# Binder mutations against glycine dehydrogenase

The target is glycine dehydrogenase from Enterobacterales.

Target sequence: MNNSAVQKPVSDAEIDALAEQVKKQIDQLFAAEAIHANAVQQQMLASHVRAMALRSLTGEPLPEVEAELFEDISPESMRLAQQVVDLFGNLPREETWLLSVHFEVAKSN

Starting binder: PRELLEDLLRRIENWRADLQKKVADFAAKAPPSQAGKVEELKAIVEMQYIMIMRIYERVATKLNTAEKIRRGASIIDWLMDHNANILDEVIASQ

Structure prediction before any mutation:
Amino acid sequence: MNNSAVQKPVSDAEIDALAEQVKKQIDQLFAAEAIHANAVQQQMLASHVRAMALRSLTGEPLPEVEAELFEDISPESMRLAQQVVDLFGNLPREETWLLSVHFEVAKSN
Amino acid sequence: PRELLEDLLRRIENWRADLQKKVADFAAKAPPSQAGKVEELKAIVEMQYIMIMRIYERVATKLNTAEKIRRGASIIDWLMDHNANILDEVIASQ
Repeated sequence: MNNSAVQKPVSDAEIDALAEQVKKQIDQLFAAEAIHANAVQQQMLASHVRAMALRSLTGEPLPEVEAELFEDISPESMRLAQQVVDLFGNLPREETWLLSVHFEVAKSN
Repeated sequence: PRELLEDLLRRIENWRADLQKKVADFAAKAPPSQAGKVEELKAIVEMQYIMIMRIYERVATKLNTAEKIRRGASIIDWLMDHNANILDEVIASQ
């Protein structure tokens, strides 16, 4: 396996397994926090988590993200997003910002 | 500046229309048993649009240099591509 600067080969099975593990943790967090994501939000969240798993396993970078775009996200949504991003162990803080939008939208249901 | 934001907004609206067309094309071929999936796909496109527009509004109101606006536009382009792929996956999943 080649350790290139931006990408390495991973199987869909590895990506799916990591994404499923993390999504289960999100489901537990949502239940504990009384967040009731609808079916559409759940589908979009599952797909976003799969993309995070891909980036975690391959090392593929995110584009540069401006922190100012996320100043209105509640501290609760940001905290929960950070807990989830921390499960991967190797994702940058920008992943927390992007994920937090999903949590914020679900929280307002 | 203003031209960057106007161009970005135009690209967002074109992207929304493209996704709506994909759903309409699916709906035209869908048997009655898939009426629920057609409604789900429509709701996905609207939720994706809402989330993209949330970020656009922040680009338009919070970023004050052309450099920062271009970086915000790059994120939105990335998100539009990402969300288009999600829609394609849901369409294909049944």

All structures and effects reported here are computational predictions, not measurements.

## 1. I86L

Q: What does I86L, on binder helix 3, do?

A: Computed binding goes up sharply, and this mutant becomes the running best. Leucine keeps isoleucine's contact with target S47 and adds target M44, while binder H82 gains a hydrogen bond to S47. Branching farther from the backbone probably fits this surface better.

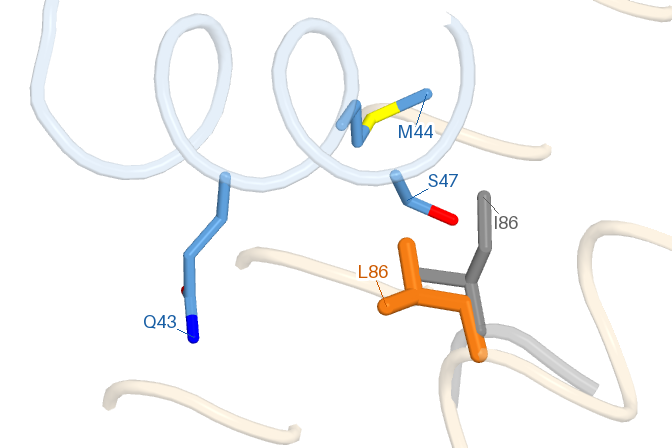
I86L beside target Q43, M44 and S47, with the old side chain gray, the new one orange and target residues blue. Dashes in these pictures mark polar contacts in a single prediction; the text follows the consensus of the predictions, so the two can differ.

## 2. K68R

Q: How does K68R on helix 3 fare?

A: Computed binding holds steady, so K68 stays. Arginine adds a salt bridge to target E66, but lysine already touches that residue and pairs with target E68. Either positive side chain seems sufficient.

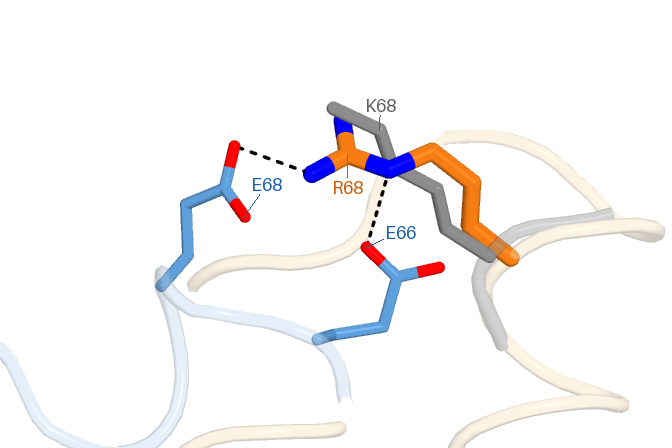
K68R with target E66 and E68.

## 3. M51I, R71E, H82F

Q: What if M51I on helix 2 joins R71E and H82F on helix 3?

A: This is expected to be a much weaker binder and is dropped. Binder position 51 loses contact with target M44, and position 82 loses its hydrogen bond to target S47. At binder position 71, salt bridges to target E64 and E66 give way to a negative charge near E66. Repulsion is plausible, but no mutation is isolated.

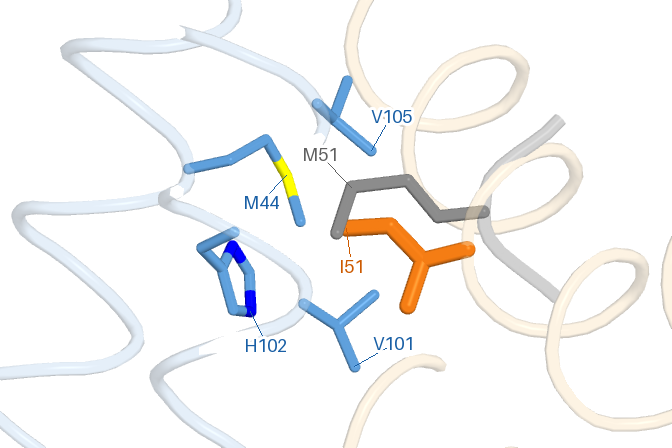
M51I with target M44, V101, H102 and V105.

## 4. A43I, I75V, H82Y

Q: What about A43I on helix 2, with I75V and H82Y on helix 3?

A: Computed binding goes down steeply, and none is kept. Binder I43 finds no stable partner, while V75 retains target P63 and V65. Tyrosine hydrogen-bonds to target H48 instead of S47, and binder M47 and Q48 lose target M44. The larger ring may disturb nearby packing, though the mutations cannot be judged separately.

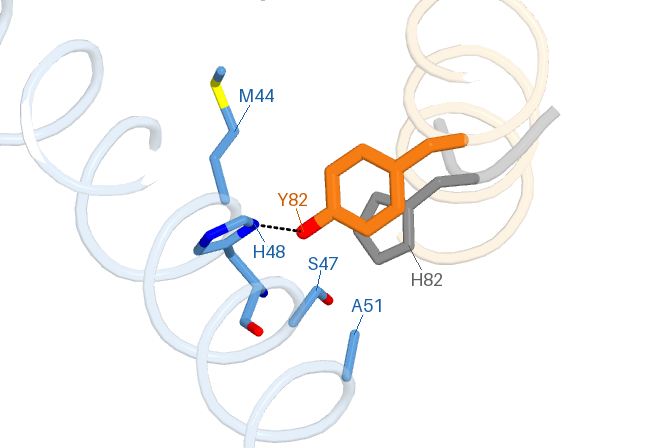
H82Y with target M44, S47, H48 and A51.

## 5. M51N

Q: What happens with M51N alone?

A: A far weaker binder is expected, so M51 stays. Methionine lies against target M44, V101 and H102, whereas asparagine only grazes target M44 and V105. This largely nonpolar patch probably needs a longer, greasier side chain.

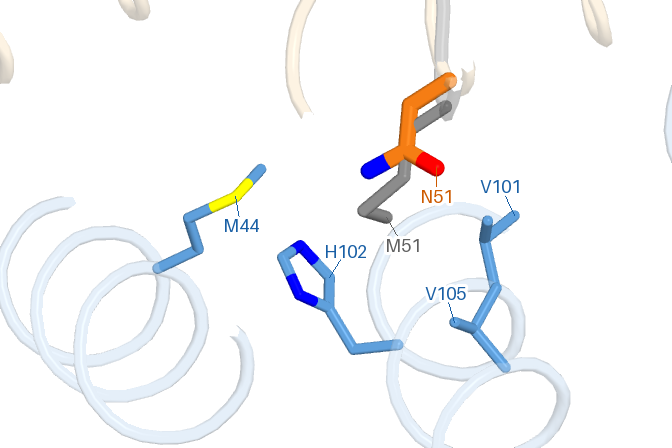
M51N with target M44, V101, H102 and V105.

## 6. I44M

Q: How does I44M on helix 2 compare?

A: Computed binding goes up, giving a new running best. Isoleucine touches target V40, and methionine extends to Q43 as well, probably because it is longer and more flexible.

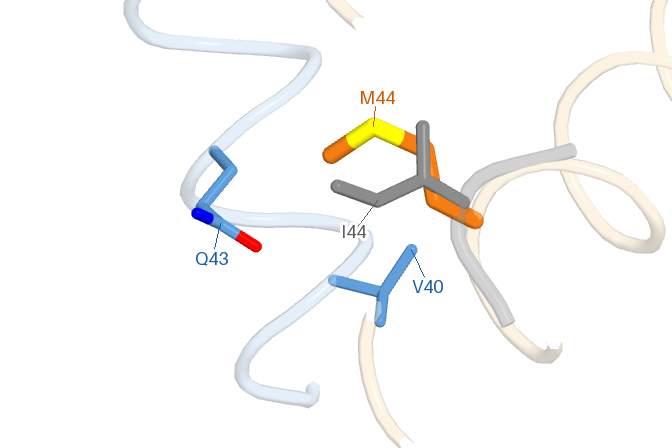
I44M with target V40 and Q43.

## 7. E40S

Q: What follows from E40S on helix 2?

A: Computed binding is about the same, and serine is not adopted. Glutamate only skims target V40 and Q43, and serine just V40, so there seems little to lose.

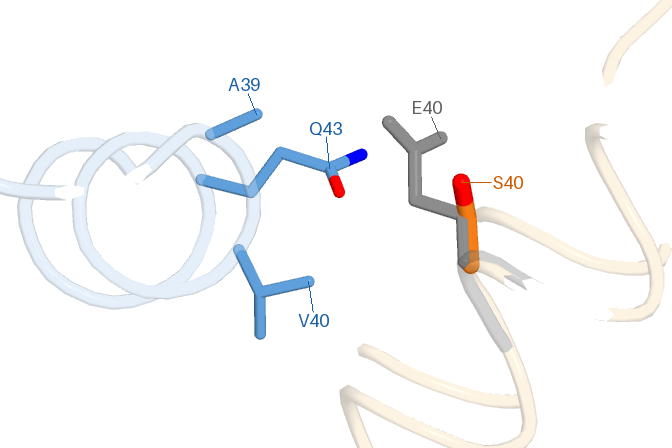
E40S with target A39, V40 and Q43.

## 8. E40F, I50F, I75L

Q: What if E40F and I50F on helix 2 accompany I75L on helix 3?

A: The mutant is expected to be a stronger binder, and all three mutations enter the running best. Binder F40 covers target A39, V40 and Q43, where glutamate made only glancing contact. F50 reaches target V105, where isoleucine had no stable partner. L75 keeps target V65 and trades P63 and E64 for L98. Broader nonpolar contact probably helps, but each mutation's share is unknown.

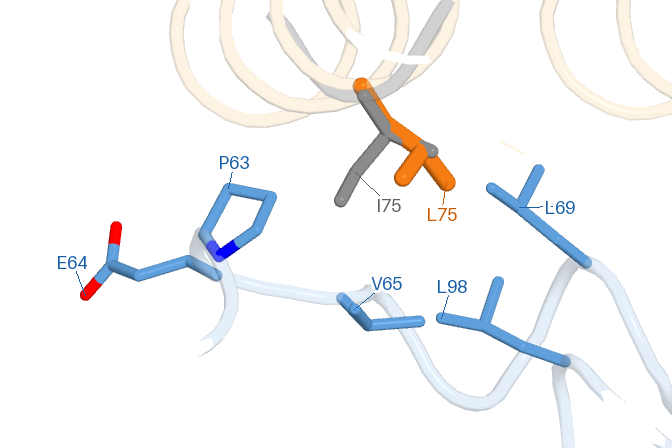
I75L with target P63, E64, V65, L69 and L98.

## 9. K62N

Q: What does K62N on helix 2 do?

A: It leaves computed binding level, and K62 remains. A salt bridge to target E71 disappears, while a hydrogen bond forms to the backbone of target E68, perhaps compensating.

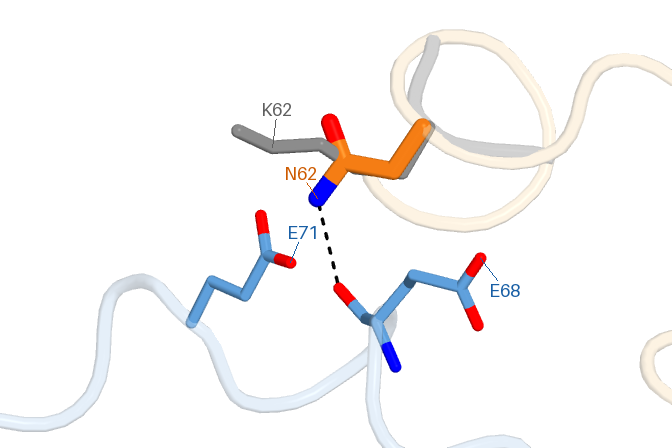
K62N with target E68 and E71.

## 10. W78T

Q: How does W78T on helix 3 fare?

A: A similarly strong binder is expected, so W78 stays. Tryptophan spans target R55, L62 and P63, while threonine reaches only P63, and binder L86 picks up target Q43. The contacts do not clearly explain why losing the ring costs so little.

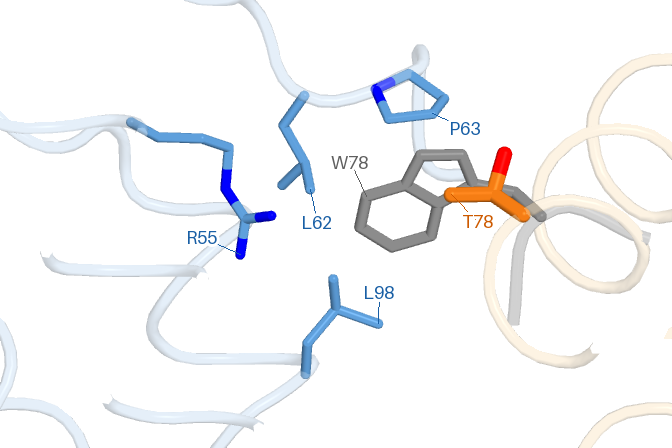
W78T with target R55, L62, P63 and L98.

## 11. R58E

Q: What happens when R58E reverses a charge on helix 2?

A: Computed binding hardly moves, and R58 is retained. Contact with target L69 persists, but the salt bridge to target D72 becomes a meeting of like charges. Neighbors may compensate: binder K62 switches from target E71 to D72, and binder R54 pairs with target E104.

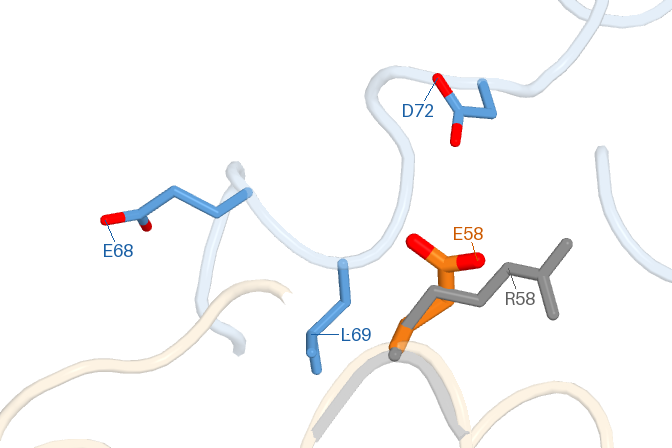
R58E with target E68, L69 and D72.

## 12. H82Q

Q: What about H82Q on helix 3?

A: Computed binding is essentially unchanged, and H82 stays. Glutamine gives up the hydrogen bond to target S47 and makes no lasting contact. That bond appears dispensable, so its loss alone probably does not explain mutants 3 and 4.

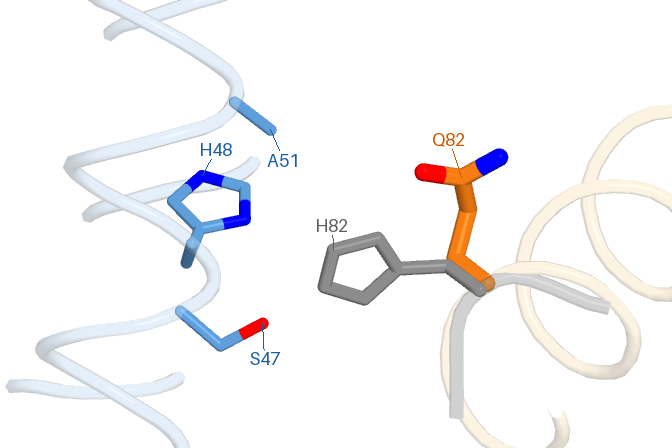
H82Q with target S47, H48 and A51.

## 13. F40V, R58K, R71L

Q: How do F40V and R58K on helix 2 combine with R71L on helix 3?

A: Computed binding goes down a long way, and the running best stands. Valine gives up most of phenylalanine's contact with target A39, V40 and Q43. Leucine still touches target E64 and E66 but cannot form salt bridges, while lysine preserves the bridge to target D72. Binder positions 40 and 71 are the likelier causes, though neither is isolated.

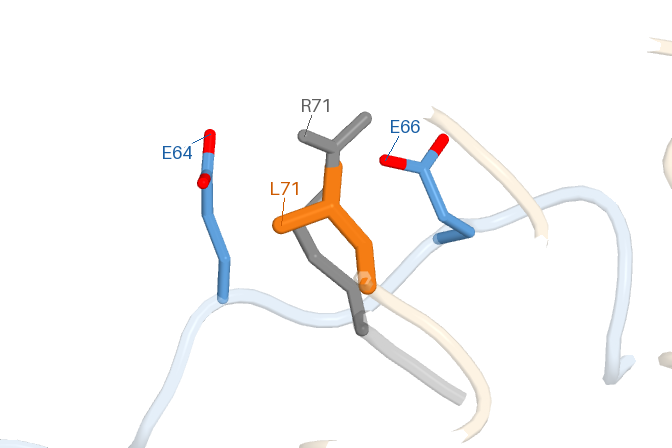
R71L with target E64 and E66.

## 14. R54N

Q: What is the effect of R54N on helix 2?

A: The mutant is expected to bind about equally well and is not carried forward. Asparagine loses the salt bridge to target D72 and only brushes V101 and V105. New contacts from binder M51 to target V105 and binder I55 to target V101 may offset this.

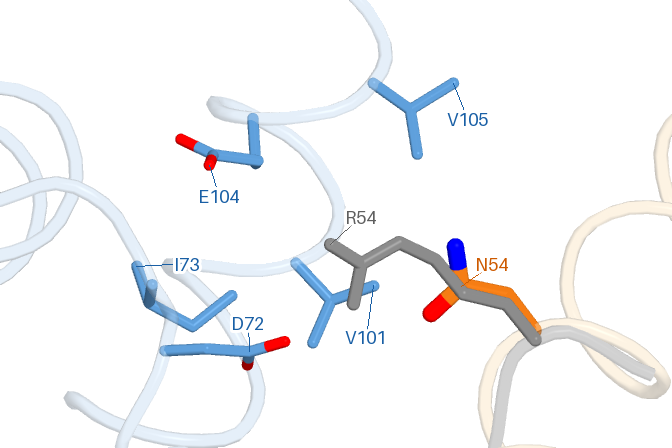
R54N with target D72, I73, V101, E104 and V105.

## 15. M47L

Q: How does M47L on helix 2 compare?

A: Computed binding stays level, and M47 is kept. Both side chains rest against target V40, Q41 and M44, suggesting that either nonpolar shape fits.

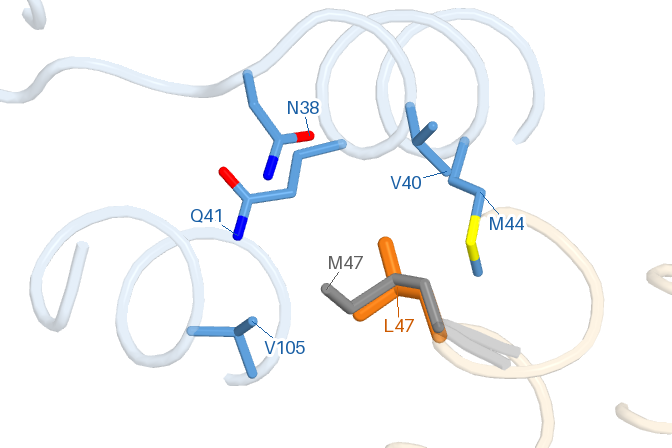
M47L with target N38, V40, Q41, M44 and V105.

## 16. R71N, L75W, L86Q

Q: What do R71N, L75W and L86Q do together on helix 3?

A: Computed binding goes down, so none is adopted. Asparagine replaces the salt bridges to target E64 and E66 with a hydrogen bond to E66. Glutamine loses target M44, and binder H82 lets go of target S47. Tryptophan adds target P63 and L69. The losses may outweigh that gain, or the ring may itself fit poorly.

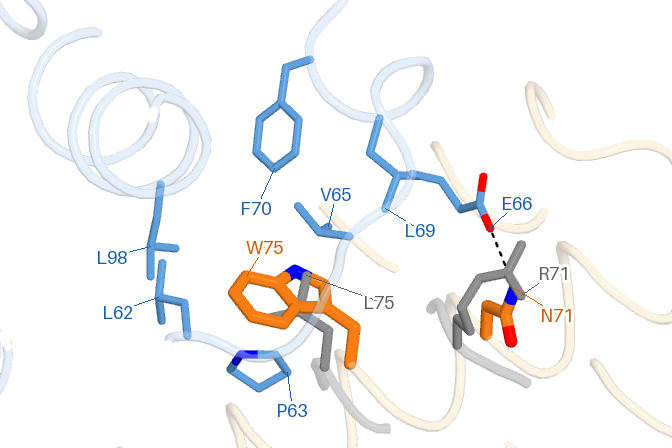
L75W and R71N with target L62, P63, V65, E66, L69, F70 and L98.

## The overall best

Mutant 8, carrying E40F, I44M, I50F, I75L and I86L, is the overall best and is expected to be a much stronger binder than the start.

Final binder: PRELLEDLLRRIENWRADLQKKVADFAAKAPPSQAGKVEFLKAMVEMQYFMIMRIYERVATKLNTAEKIRRGASLIDWLMDHNANLLDEVIASQ

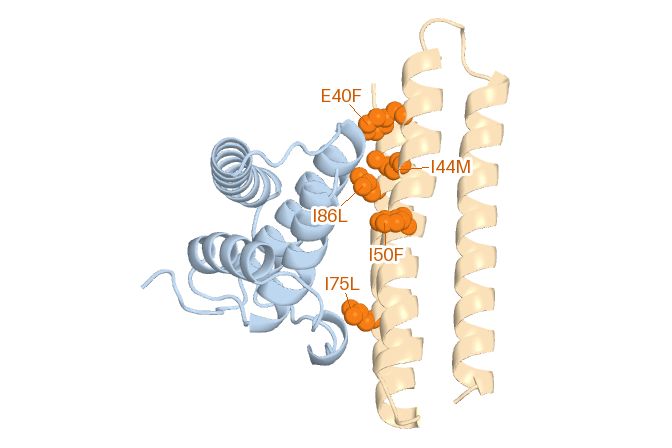
The final complex, with the target pale blue, the binder pale orange and side chains that differ from the start as orange spheres.

## What this target wants

The predictions favor nonpolar side chains that reach target V40, Q43, M44, V101 and H102. Single mutations support leucine at binder position 86 and methionine at 44 and 51, while 47 accepts either. Binder F40, F50 and L75 are favored as a group.

They also appear to favor arginine at binder position 71, facing target E64 and E66. Every mutant replacing it has lower computed binding, although each carries other mutations. Binder positions 54, 58, 62, 68, 78 and 82 each tolerate the single mutation tried, so a visible contact is not necessarily an important one.

The predictions argue most directly against a short polar residue at binder position 51. Less certainly, they argue against removing the positive charge at 71, placing phenylalanine or tyrosine at 82, or making 86 polar.